Researcher: The target is a cupin domain-containing protein from the Terrabacteria group: MEIEREGQPATLGTGHAAVRFSNPTTGGDVMPTIRAEFHRLRAGAVSEPRREVGSSVWQVFAGSGSVSISGIKHLLDRGDLFVVPSWAEYQLTSGDGLDLFRFSDAPIFEALGLYRIEVGR

The starting nanobody, numbered sequentially, is: EVQLVESGGGLVQAGESLRLSCAASGSTSGIFFWGWYRQPPGKQREGVAAITWLGTIAYAESVKGRFAISKANAKNTVYLQMNSLRPEDTAVYYCKVYGGGRDYWGQGTQVTVSS

The predicted pose of the binder on its target:
């Protein structure tokens, strides 16, 4: 499975970019049941607040910052893992730069017709 | 290589409850998803509830607050508790799992809710 070469880069706001890894055979998510992404926030960037159906597991690959989940702030350092539960509002804040992997079950809910997302305030 | 058997359907009055079961047999390792779908008379099959590999549970808006999905890991069985049933819940209910690169479907169980 080629992940980074098949990614779909997107700009998610000022200083926040993400790439979705794709399945080279189908052009879709890496698995019908798993979405994998890489996120980069430049120094000082703050992501748009989001909430979506589906849970995600995040791992800090490099850098530092924080995540607010349902209004509670958690400091982040390299190697940290955290979970954003389904429909919990979250927002990332970068310190001197923040790189993260993200894995979610969103494709399952998309296939069921149950997926939703809200971005911004 | 996964067989699914639904049970628990039947005829009930509006406002009553039913509990559906879906027992899985065969090779059940690597299942990423357990779900319930339903097909109302004359309509397309629609998703009702699911549990995912992350333990996420979600419901269709039409059943949220009335239905509850759960899984008994030791029994390889998923349940759908259906409370406060309405005539519009009448449908054939299907259990589905995804694992080993493919979908597996049950045969379906009829639920009929009369007013």
């Amino acid at each position: 499975m080629e992940i980074e070469r098949e990614g779909q880069p997107a700009t998610l706001g000022t200083g926040h970019a993400a790439v979705r890894f794709s399945n080279p055979t189908t052009g879709g998510d890496v698995m019908p049941t798993i979405r994998a992404e890489f996120h980069r926030l430049r120094a000082g960037a703050v992501s748009e607040p989001r909430r979506e159906v589906g849970s995600s597991v995040w791992q800090v690959f490099a850098g530092s910052g924080s995540v607010s989940i349902s209004g509670i702030k958690h400091l982040l350092d390299r190697g940290d893992l955290f979970v954003v539960p389904s429909w919990a509002e979250y927002q990332l804040t970068s310190g001197d730069g923040l790189d993260l992997f993200r894995f979610s079950d969103a494709p399952i809910f998309e296939a069921l017709g149950l997926y939703r997302i809200e971005v911004g305030r | 290589e996964v067989q699914l058997v639904e049970s628990g359907g039947g005829l009930v009055q509006a406002g009553e409850s039913l509990r559906l079961s879906c027992a899985a047999s065969g090779s059940t390792s690597g299942i990423f998803f357990w779900g319930w779908y339903r097909q109302p008379p004359g309509k397309q099959r629609e998703g009702v509830a699911a549990i995912t590999w992350l333990g996420t549970i979600a419901y269709a808006e039409s059943v949220k607050g009335r239905f509850a999905i759960s899984k008994a890991n030791a029994k390889n069985t998923v349940y759908l508790q259906m409370n406060s049933l309405r005539p519009e819940d009448t449908a054939v209910y299907y259990c589905k799992v995804y694992g080993g690169g493919r979908d597996y479907w049950g045969q379906g169980t009829q639920v009929t809710v009369s007013s």

Modeller: All structures and binding effects here are computed, not measured in a laboratory.

Researcher: Is T52V in the nanobody bad news for binding?

Modeller: Yes, predicted binding suffers badly, so the starting design remains the baseline. T52, in the CDR2 loop, hydrogen-bonds to target D105 and packs against D105, I108 and F109. The mutant has no reliable pose. Valine is similar in shape but lacks the hydroxyl, so that bond probably matters.

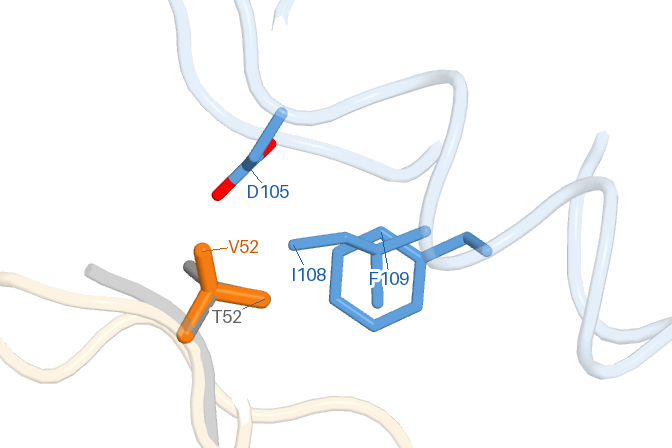
T52V overlaid on the baseline pose near target D105, I108 and F109, with the old side chain gray, the new orange and the target blue. Dashes in these pictures mark polar contacts in a single prediction; the text goes by what most predictions agree on, which may be fewer bonds.

Researcher: Does the T56H mutant bind less well than the baseline?

Modeller: Yes, far less well in the prediction. T56, also in CDR2, hydrogen-bonds to target S55 and D105 and lies against G54 and F109. Histidine yields no trustworthy pose, perhaps because its ring crowds this polar spot.

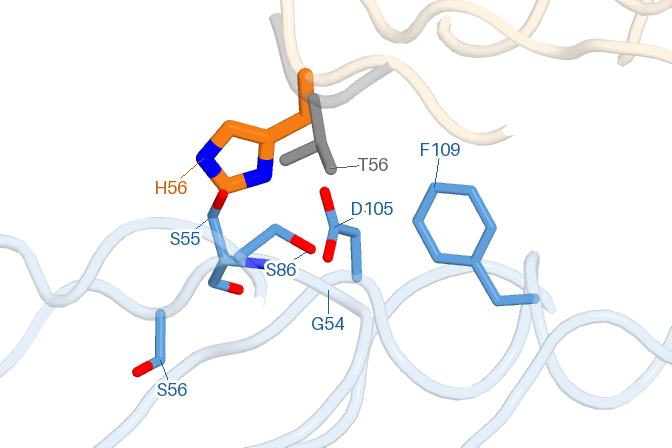
T56H overlaid on the baseline pose, with target G54, S55, D105 and F109.

Researcher: Should F32Y+Y59A be avoided?

Modeller: Not necessarily; it is predicted to be neutral, and the baseline stays. In CDR1, tyrosine rests on target T33 as phenylalanine does. At CDR2 position 59, either residue only grazes target L114.

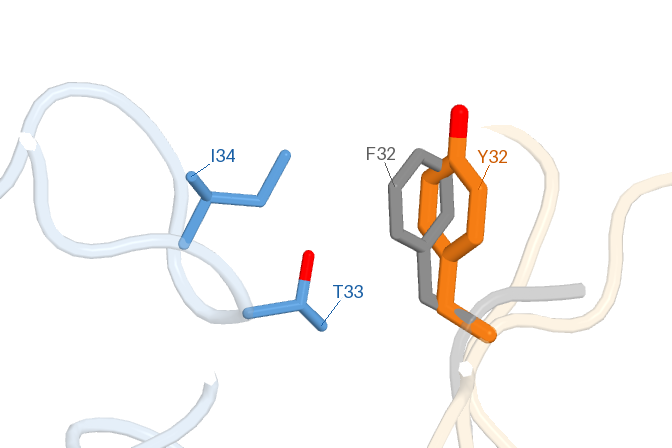
F32Y beside target T33 and I34.

Researcher: How does F32L+W53I change affinity?

Modeller: It probably lowers it sharply. Besides F32's contact with target T33, the baseline has CDR2's W53 hydrogen-bonding to that threonine's backbone and packing on target I34 and D105. Isoleucine has no side-chain donor, but with two replacements and no dependable pose, neither can be singled out.

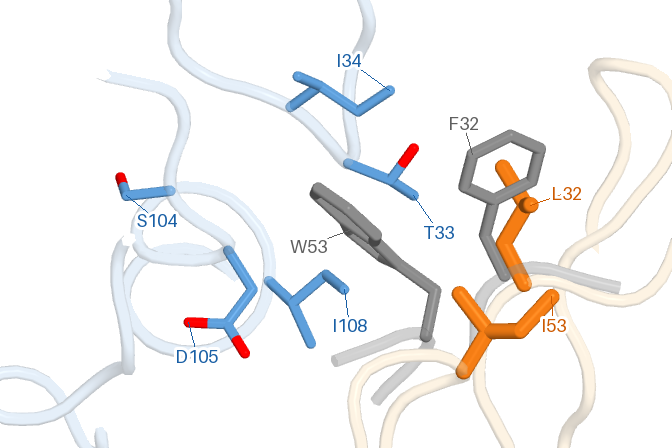
F32L+W53I overlaid on the baseline pose, with target T33, I34 and D105.

Researcher: Is Y98K bad news?

Modeller: Yes, predicted binding suffers. Y98, in CDR3, lies against target P32 and T33, and the mutant cannot be placed confidently. A flexible, charged lysine may be a poor substitute for a flat ring there.

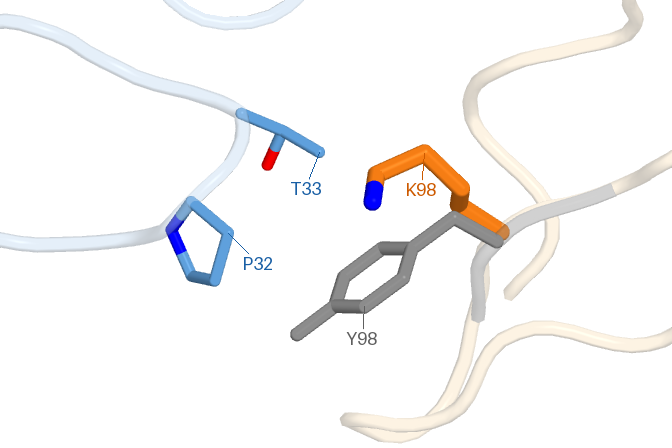
Y98K overlaid on the baseline pose, with target P32 and T33.

Researcher: Does L54D+A58N bind less well than the baseline?

Modeller: Yes, modelled binding is much weaker, with no reliable pose. In CDR2, L54 packs on target S55 and D105, and A58 on target F109. Aspartate could repel D105 and asparagine could crowd F109, but their effects are not separated.

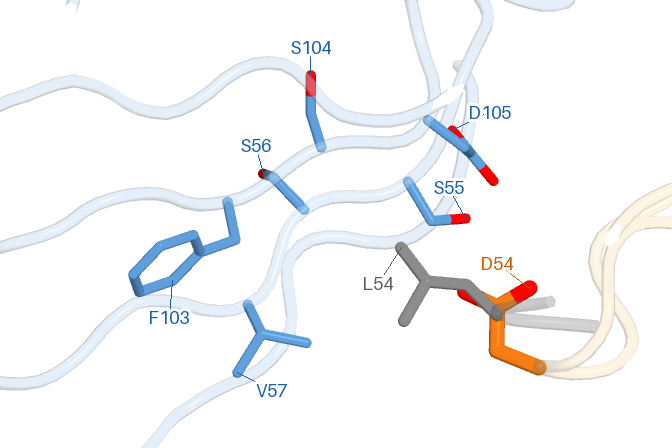
L54D overlaid on the baseline pose, with target S55, S104 and D105.

Researcher: Should F32Q be avoided?

Modeller: No, it boosts predicted binding and becomes the baseline. Glutamine keeps phenylalanine's packing on target T33 and adds a hydrogen bond to it, which plausibly explains the gain.

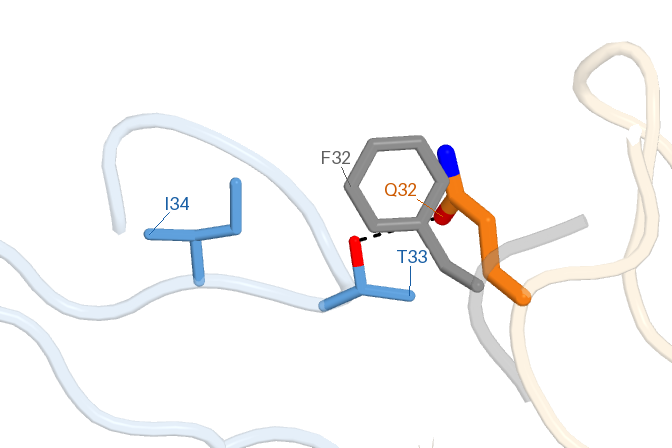
F32Q beside target T33 and I34.

Researcher: How does L54G+T56R change affinity?

Modeller: It is expected to fall steeply, and no convincing pose emerges. Glycine removes the side chain that meets target S55 and D105. Arginine might seem a good partner for D105, but is far longer than the threonine bonded there. Either could be responsible.

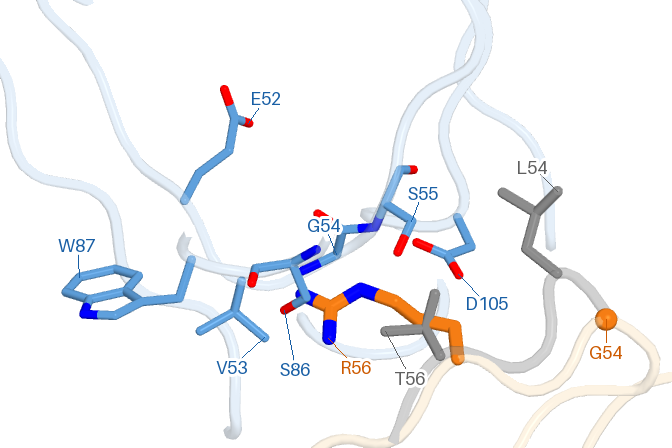
L54G+T56R overlaid on the baseline pose, with target G54, S55 and D105.

Researcher: Is L54T+A58V bad news?

Modeller: Yes, predicted binding suffers heavily, and the pose is uncertain. Threonine has less reach than leucine toward target S55 and D105, while valine adds bulk where alanine already meets target F109. Both are possible causes.

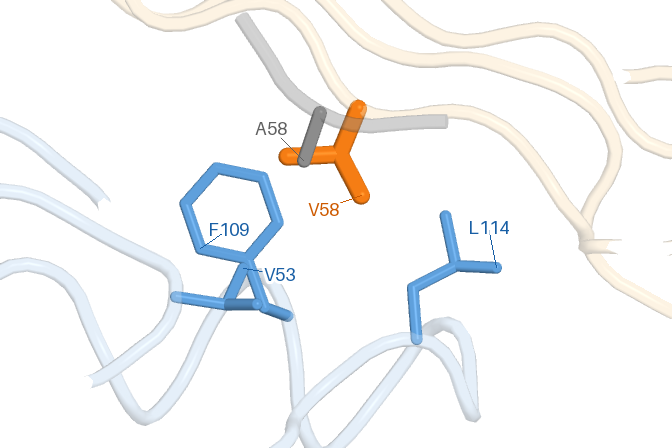
A58V with target V53, F109 and L114.

Researcher: Does T52H bind less well than the baseline?

Modeller: Yes, far less well by prediction, with no dependable pose. Histidine can donate a hydrogen bond, but probably cannot fit where threonine sits among target D105, I108 and F109. Together with valine, this suggests that size and hydroxyl both count.

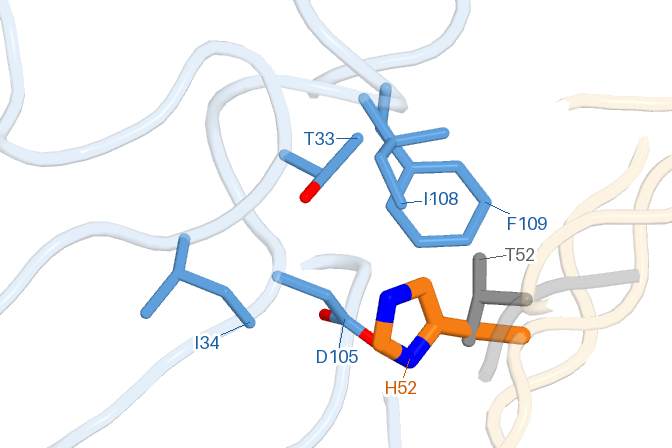
T52H with target D105, I108 and F109.

Researcher: Should T52G+T56V be avoided?

Modeller: Yes, computed binding drops sharply and the pose becomes unreliable. The pair removes both threonine hydroxyls that bond to target D105, probably leaving its carboxylate short of partners, though each replacement's share is unknown.

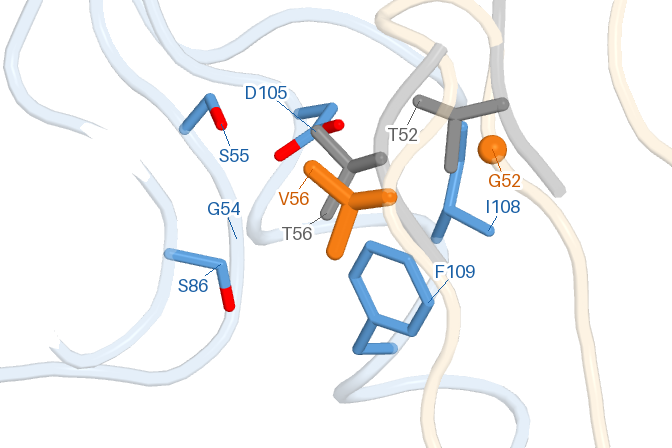
T52G+T56V with target S55, D105, I108 and F109.

Researcher: How does L54N change affinity?

Modeller: It probably lowers it greatly, and the mutant has no trustworthy pose. Target S55 and D105 are polar, yet an amide does not substitute for leucine against them. Nonpolar packing seems to matter here.

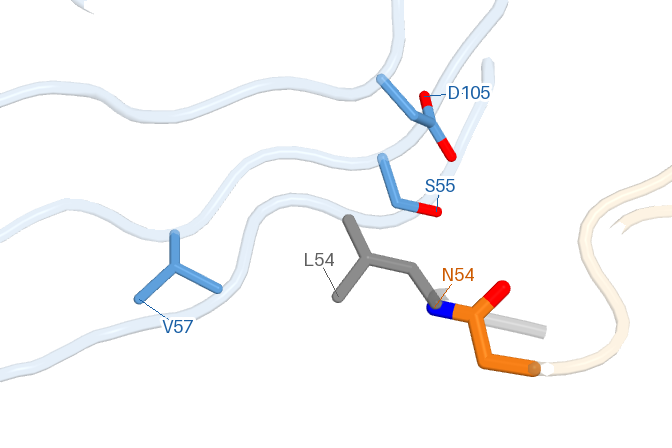
L54N with target S55, V57 and D105.

Researcher: Is T56P+Y59R bad news?

Modeller: Yes, predicted binding falls a long way, with no secure pose. Proline lacks the hydroxyl that serves target S55 and D105, and it constrains the backbone. Y59 only brushes target L114, so proline is the likelier cause, though it is not isolated.

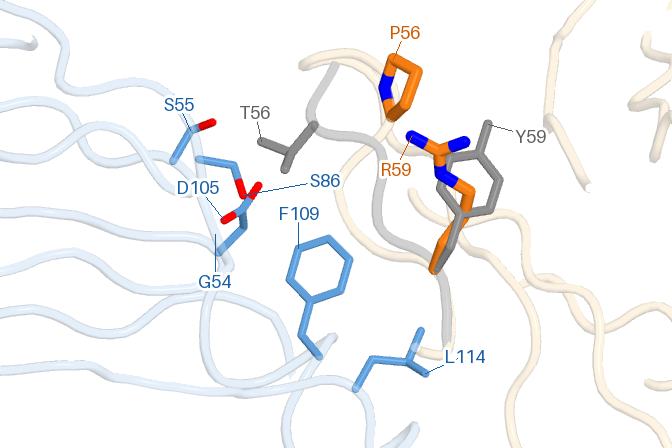
T56P+Y59R overlaid on the baseline pose, with target S55, D105 and L114.

Researcher: Does F33I bind less well than the baseline?

Modeller: Yes, it is modelled as much weaker and cannot be placed reliably. F33, in CDR1, packs on I108 in a target helix. Isoleucine is also hydrophobic, so the ring's size and shape probably matter.

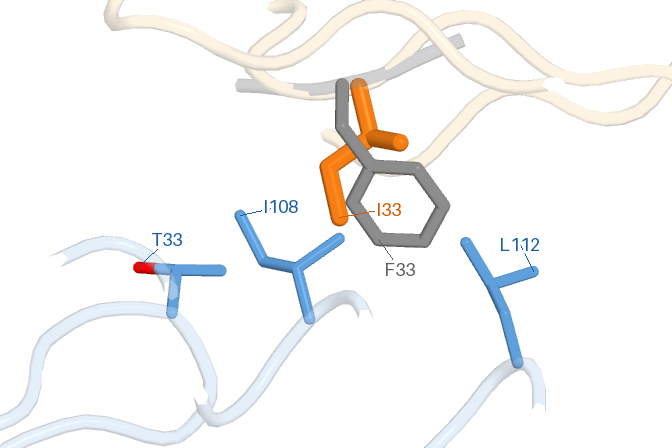
F33I with target T33, I108 and L112.

Researcher: Should T56S+Y59G be avoided?

Modeller: No, it boosts predicted binding and joins Q32 in the baseline. Serine keeps threonine's packing on target G54 and F109 and its bonds to S55 and D105, and adds a bond to the S55 backbone. The binder's L54 now also reaches target S104, while glycine, like tyrosine, hardly meets target L114. A smaller hydroxyl-bearing residue may let the loop settle closer, but the credit belongs to the pair.

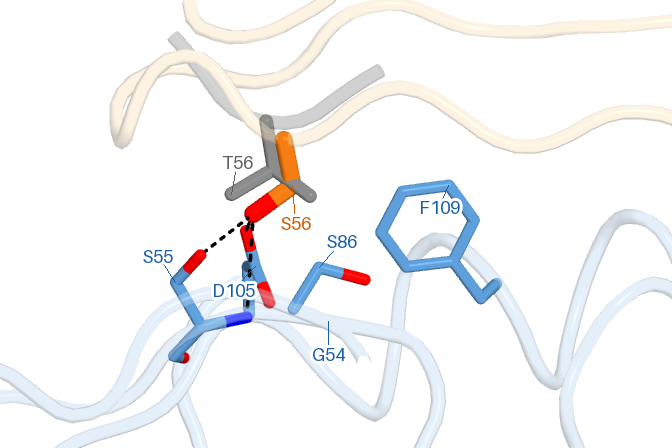
T56S with target G54, S55, D105 and F109.

Researcher: How does L54I change affinity?

Modeller: It probably lowers it sharply. Isoleucine keeps leucine's contacts with target S55 and D105 but misses S104, and the binder's W53 loses its bond to the target T33 backbone. Branching nearer the main chain may shift the loop.

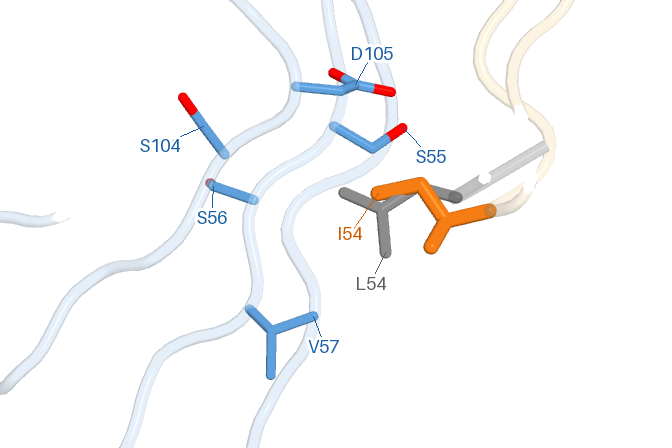
L54I with target S55, S104 and D105.

Researcher: Is Q32W bad news?

Modeller: No, good news: predicted binding rises, and W32 enters the baseline. Tryptophan gives up glutamine's hydrogen bond to target T33 but spreads across M31, T33 and I34. Wider packing on this loop apparently outweighs the lost bond.

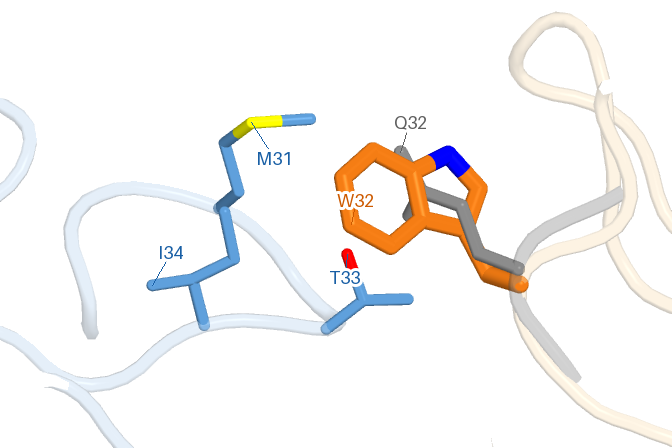
Q32W with target M31, T33 and I34.

Researcher: With W32 in place, does L54I bind less well than the baseline?

Modeller: Yes, it is predicted to bind less well, though the drop is milder than before. Isoleucine again touches target S55 and D105 and misses S104. This time the binder's W53 loses no bond, which may account for the difference.

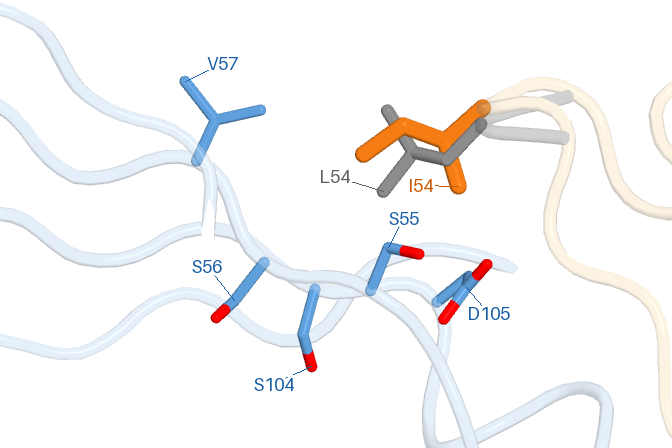
L54I beside target S55, V57, S104 and D105.

Researcher: Should L54V be avoided?

Modeller: Yes, computed binding drops steeply. The shorter valine loses target S55 and S104 and only skims D105, and the binder's W53 loses its bond to the target T33 backbone. Leucine's length and shape both seem to matter.

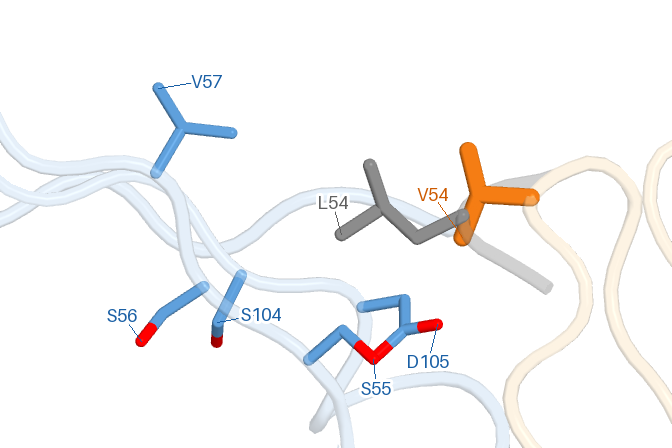
L54V with target S55, S104 and D105.

Researcher: Which design is best overall?

Modeller: The one carrying F32W+T56S+Y59G. It is predicted to bind far better than the start, with moderate confidence in its interface: EVQLVESGGGLVQAGESLRLSCAASGSTSGIWFWGWYRQPPGKQREGVAAITWLGSIAGAESVKGRFAISKANAKNTVYLQMNSLRPEDTAVYYCKVYGGGRDYWGQGTQVTVSS

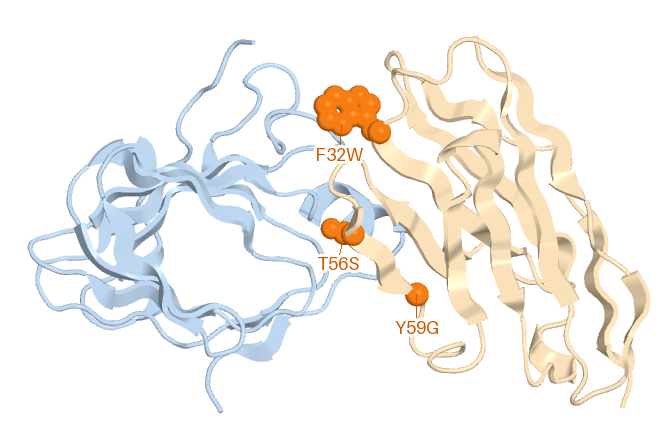
The final complex, with the target pale blue, the binder pale orange and side chains that differ from the start as orange spheres.

Researcher: What does this target want from a binder?

Modeller: The predictions favor a closely fitted CDR2 around target D105: small hydroxyl side chains at binder positions 52 and 56, as threonine and serine, with leucine at 54. On the target's M31 to I34 loop, they favor tryptophan at 32, with glutamine second, and keeping W53 and Y98.

The target's helical I108, F109 and L112 are met by the binder's F33, Y37 and A58, along with T52 and S56. Framework E61 forms a salt bridge with target R116, while the binder's K64 puts a like charge nearby; neither is varied here. Position 59 makes little contact and can be small.

The predictions disfavor bulk or a missing hydroxyl at 52 and 56, polar, shorter or beta-branched residues at 54, and losing the rings at 33 and 98. Replacements at 53 and 58 appear only in pairs, so the case for keeping those residues is less certain.